# A helical minibinder against a DUF5615 domain-containing protein

The target is a DUF5615 domain-containing protein from Bacteroidota: MKFIVDTQLPPRLSKFLSGKGFDAIHTTRFPDGHLLDDEAIRRIAKAEDRIIVTKDSDFFDHYLVKGAPPCVLLFRMGNLSNKELLVQFEKHLPQVQQLFEDGAGLVEFYEGSLVRF

The starting binder has 79 residues: NRELRRLERELARLQREEEEVASEFRRQVAQIRAENEGDERAARRLVRELMREFEPTIQQFVRDIIRVNRQIERVRRAQ

The site has two main parts: a helical patch around target F60, L64 and V65, and the strands and turn running from target E108 to F117. The binder reaches both with two helices. Structures and effects on binding are all computational predictions, with nothing measured. Each trial modifies the reference, meaning the best design so far, and residues belong to the binder unless marked as the target's.

## Contacts along both helices

Trial 1 pairs E40D with Q59P, and the predicted effect is reduced affinity. The shorter D40 keeps the salt bridge to target K66, while its packing shifts to target V65. P59 loses glutamine's hydrogen bond to target Y110, and proline also tends to disrupt helices, making it the likelier culprit.

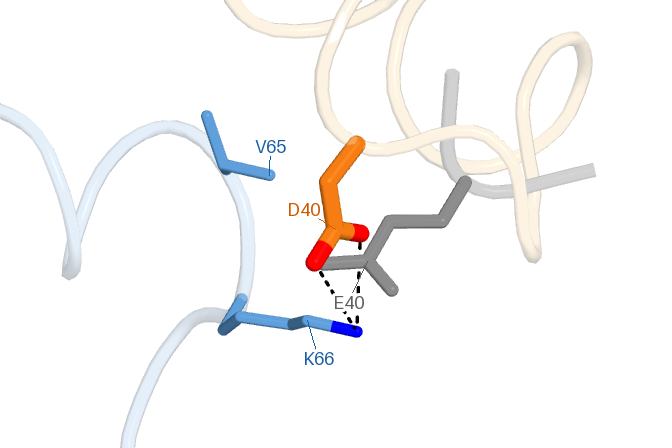
E40D beside target V65 and K66, with the old side chain gray, the new one orange and target residues blue. Each close-up shows one of several predicted models, with close polar atoms joined by dashes; the text counts only contacts that most of the models share.

Trial 2 introduces A22E and I65M, and the modelled complex appears less stable than the reference. Originally, A22 grazes target R116, and I65 grazes target G112 and S113. The longer replacements may crowd these spots, but the variant cannot be placed reliably enough to tell.

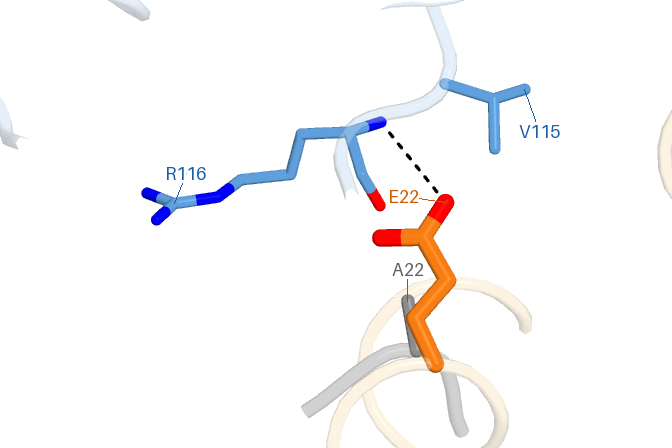
A22E near target V115 and R116.

In trial 3, V47I with N69E is predicted to weaken binding. In the reference, V47 rests against target L64, and N69 hydrogen-bonds to the backbone of target G112. The variant's position is uncertain. Extra bulk at 47 could be responsible, as could glutamate's inability to donate a hydrogen bond as asparagine does.

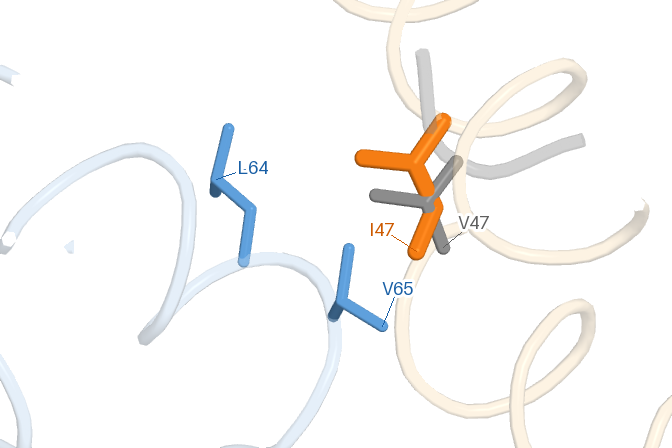
V47I near target L64 and V65.

Trial 4 tests V29M with R70Y, and the forecast is little change. Methionine turns a glancing contact with target L64 into real packing, while Y70 loses arginine's faint contact with target E111. An added hydrophobic contact does not guarantee a gain, and the reference stays.

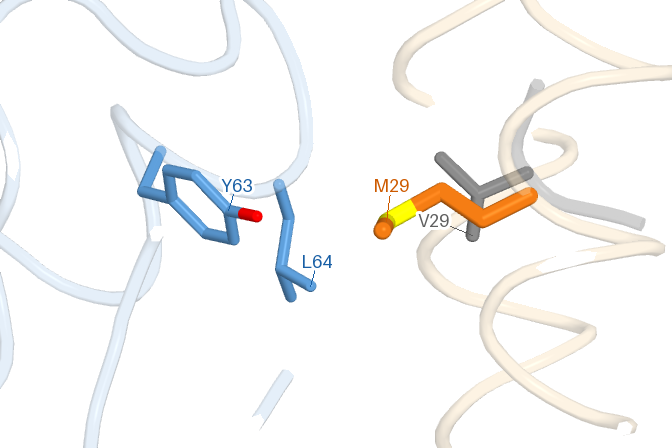
V29M near target Y63 and L64.

Trial 5, R16E with E37D, is computed to be affinity-neutral. Neither position contacts the target consistently, before or after, which probably explains why even a charge reversal is tolerated. Neither substitution is kept.

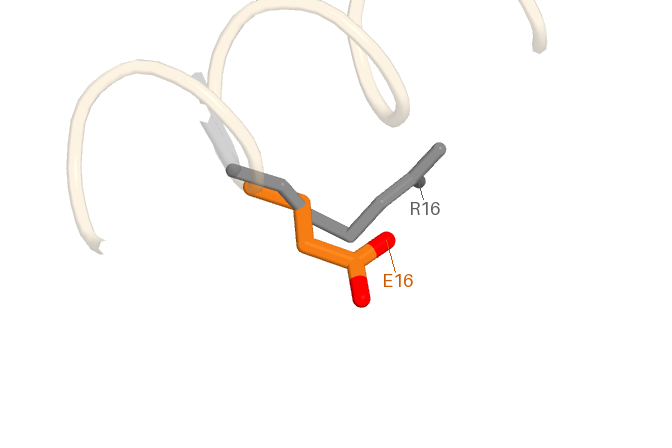
R16E, with no target residue close enough to be drawn.

## The helical patch and the terminal strand

With R33K alone in trial 6, the predicted complex looks less stable than the reference. R33 hydrogen-bonds to the backbone of target Y63 and L64, whereas the lysine variant has no dependable binding arrangement. Since the charge is conserved, arginine's reach and its broad guanidinium group, which can donate to several carbonyls at once, seem to matter.

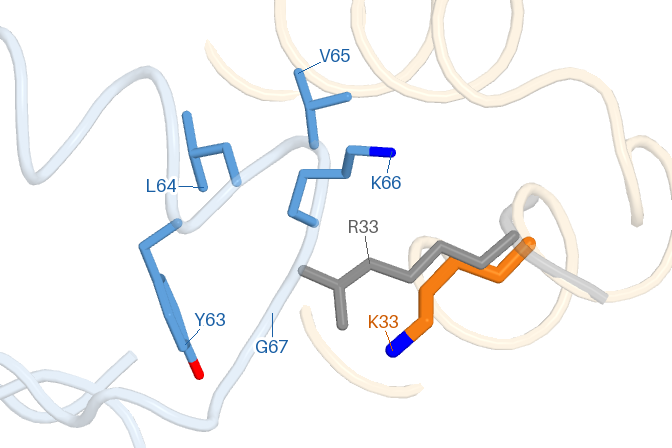
R33K laid onto the earlier design's pose, near target Y63, L64, V65 and K66.

Trial 7 combines R33K with Q59N and is expected to weaken binding. Asparagine may be too short to preserve the hydrogen bond from Q59 to target Y110. However, the placement is again uncertain, and R33K is unfavorable by itself, so Q59N cannot be judged separately.

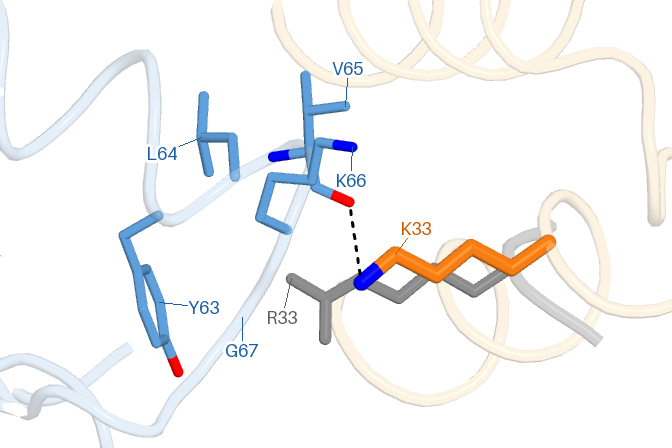
R33K near target residues Y63 through G67.

Trial 8 makes R26F, and much worse binding is predicted. R26 hydrogen-bonds to the backbone of target R116 and lies against target R116 and F117, despite the neighboring positive charge. Phenylalanine removes that repulsion but cannot form the hydrogen bond, and no clear docking emerges. The arginine's contacts apparently outweigh its electrostatic cost.

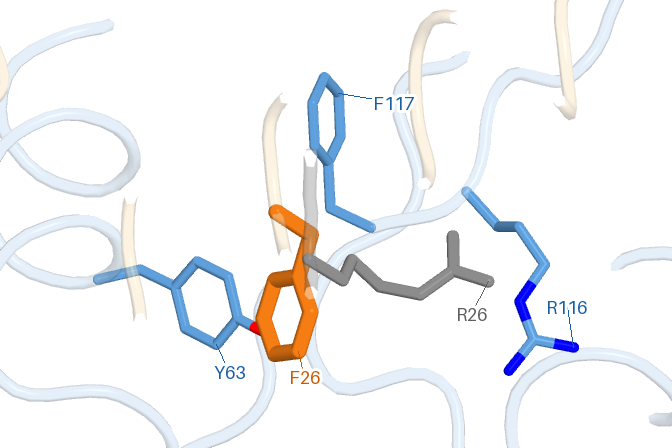
R26F near target Y63, R116 and F117.

Trial 9 isolates E40D, which is computed to be neutral for affinity and is not kept. Aspartate gives up glutamate's packing against target K66 but retains the salt bridge, so either acid seems adequate. This points to Q59P as the problem in trial 1.

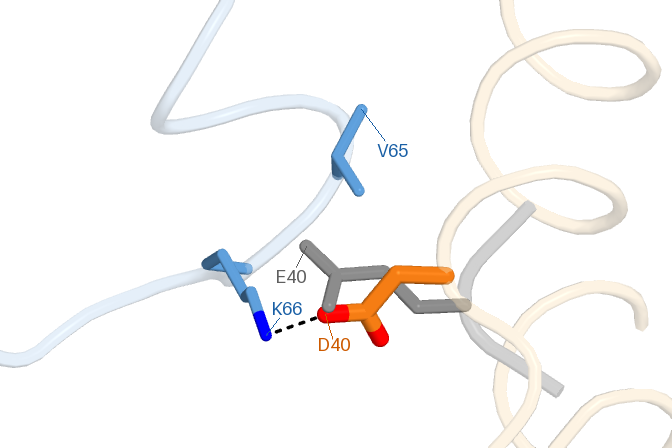
E40D beside target V65 and K66.

Carrying R33K and E40D in trial 10, the complex is modelled as less stable than the reference. With the binder's position unresolved, neither the backbone hydrogen bonds at 33 nor the salt bridge at 40 can be confirmed. The single substitutions suggest that lysine accounts for the loss.

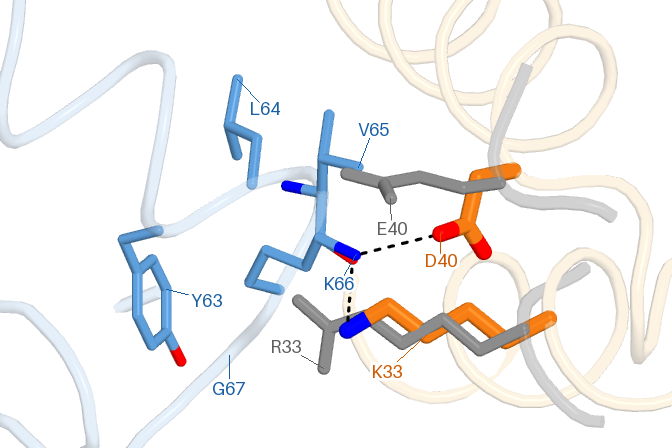
R33K and E40D near target residues Y63 through G67.

In trial 11, R26W with V62F is predicted to weaken binding sharply, and the variant has no reliable placement. A second aromatic at 26 apparently cannot replace arginine's bond to the backbone of target R116. F62 might also be too large where valine meets target Y110, but its share is unknown.

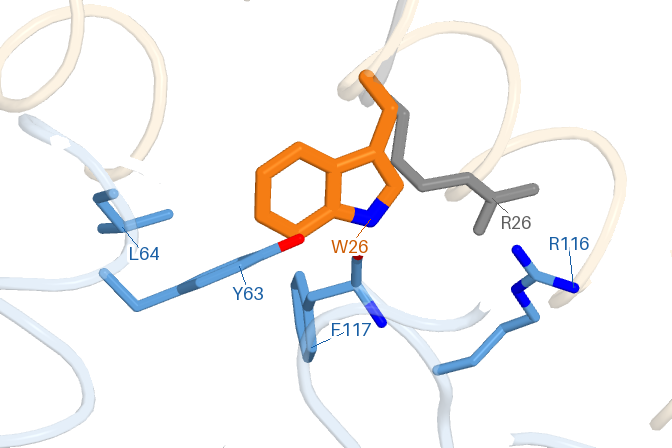
R26W laid onto the earlier design's pose, near target Y63, L64, R116 and F117.

## The turn around target G112

Trial 12 makes I66T, and the likely result is no change in predicted binding. Isoleucine only brushes target Y110, E111 and S113, while threonine sits against target G112 and hydrogen-bonds to target S113. The new bond may merely repay the cost of taking a hydroxyl out of water. I66 stays.

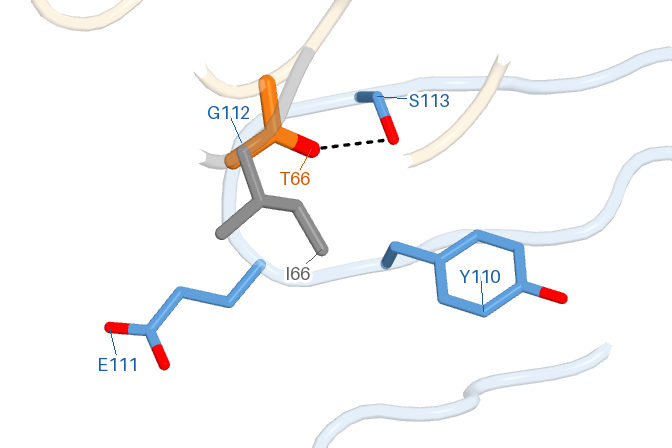
I66T near target Y110, E111, G112 and S113.

Trial 13, I65V, is predicted to enhance affinity and becomes the reference. Both side chains touch target G112 and S113 only lightly, and I58 loses its packing against target F117, so the contacts do not explain the gain. Possibly a smaller residue lets the helix settle better against the turn.

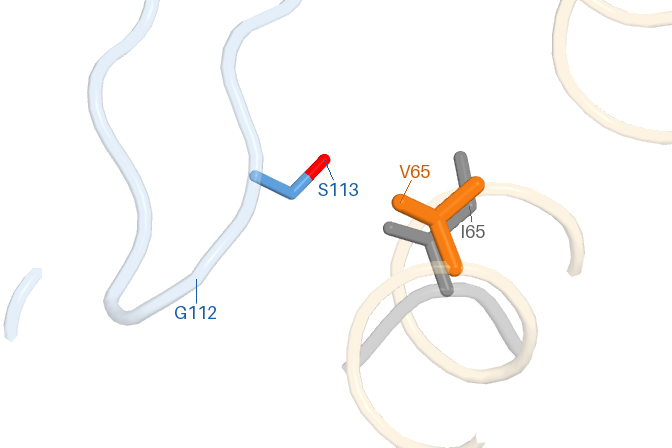
I65V near target G112 and S113.

With F25V and I66H in trial 14, the modelled complex appears far less stable than the reference. F25 spans target L64 and F117, but valine reaches only the latter. I66, which now lies against target E111, G112 and S113, gives way to a histidine contacting only target E111. R33 also loses its hydrogen bond to target L64. Both parts of the site lose contacts, and the blame cannot be divided.

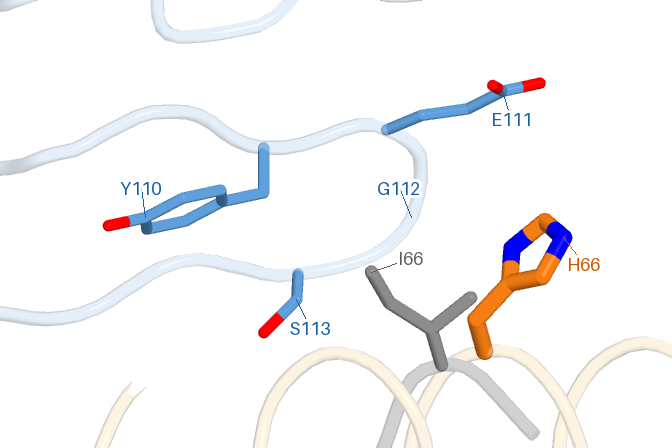
I66H near target Y110, E111, G112 and S113.

In trial 15, E19K with V65A is expected to weaken binding. K19 loses glutamate's light contact with target R116 and may be repelled by it. A65 grazes only target S113, no longer reaching target G112, although I58 regains target F117. Alanine may be too small, but the charge reversal could equally explain the result.

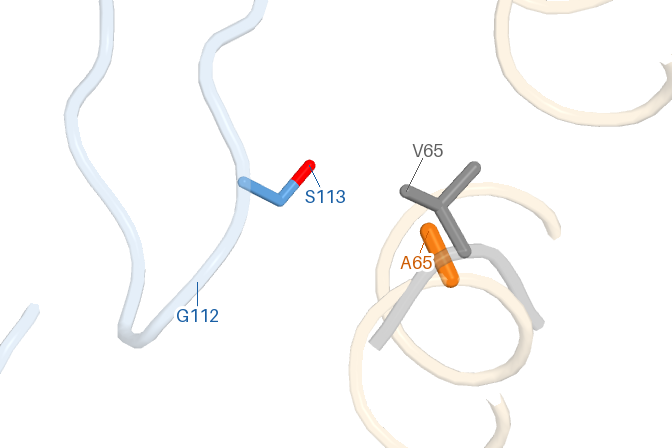
V65A near target G112 and S113.

## The face of target F60, L64 and V65

Trial 16 pairs M51L with F61Y, and the forecast is better binding, so both join the reference. M51 contacts target F60, L64 and F117, whereas L51 keeps only target F60, and I58 recovers its packing against target F117. Position 61 has no consistent target contact as either residue. Leucine's lower flexibility might help, but neither substitution is tested alone.

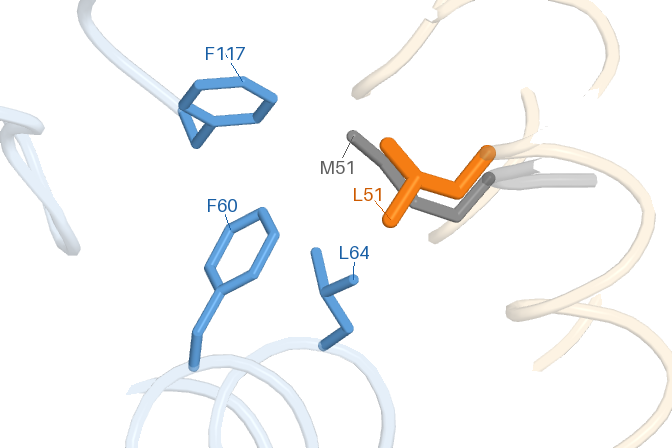
M51L near target F60, L64 and F117.

Trial 17 combines A43I with V47A, which is predicted to enhance affinity greatly, and both are kept. Isoleucine packs against target V65, which alanine only grazed, and E40 gains packing there too. Meanwhile, shrinking residue 47 leaves just a light touch on target L64. Shifting bulk by one helical turn may fit this hydrophobic patch better, though the credit belongs to the pair.

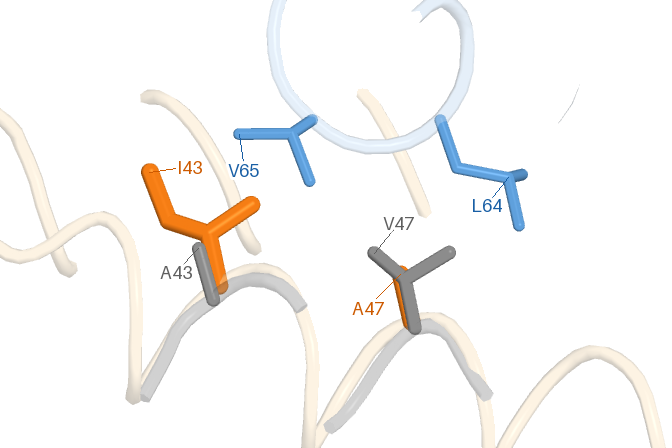
A43I and V47A near target L64 and V65.

## What the target wants

The best design overall carries A43I, V47A, M51L, F61Y and I65V, and is predicted to bind far better than the start, with a confidently modelled interface: NRELRRLERELARLQREEEEVASEFRRQVAQIRAENEGDERAIRRLARELLREFEPTIQQYVRDVIRVNRQIERVRRAQ

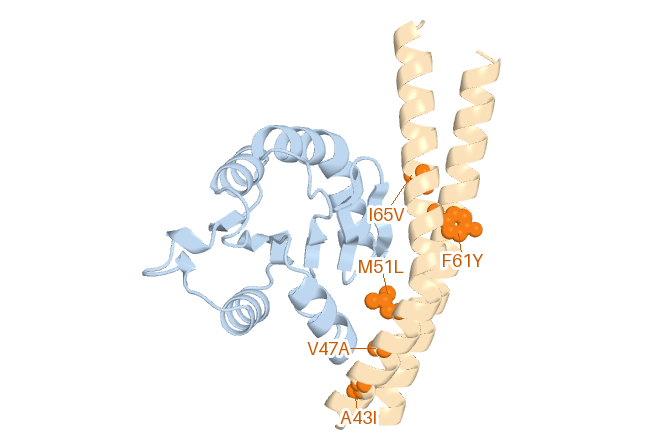
The final complex, with the target pale blue, the binder pale orange and side chains that differ from the start as orange spheres.

The predictions favor two arginines that hydrogen-bond to the target's backbone: R26 to target R116, and R33 to target Y63, L64 and V65. Aromatics at 26 and lysine at 33 are best avoided.

Around these anchors, they favor closely fitted hydrophobic side chains. F25 spans target L64 and F117, I43 covers target V65 alongside a small A47, L51 meets target F60, I58 meets target F117, and V62 meets target Y110. At the turn, valine is preferred to isoleucine at 65, while 66 accepted isoleucine or threonine when 65 was still isoleucine.

Polar contacts complete the modelled interface. Either acid at 40 can pair with target K66, Q59 and N69 hydrogen-bond to target Y110 and G112, and R48 and E73 form salt bridges with target D61 and K91, although those two bridges are untested. Proline at 59 looks unfavorable, and shrinking F25 or putting an acid at 69 deserves caution, on the evidence of paired substitutions only.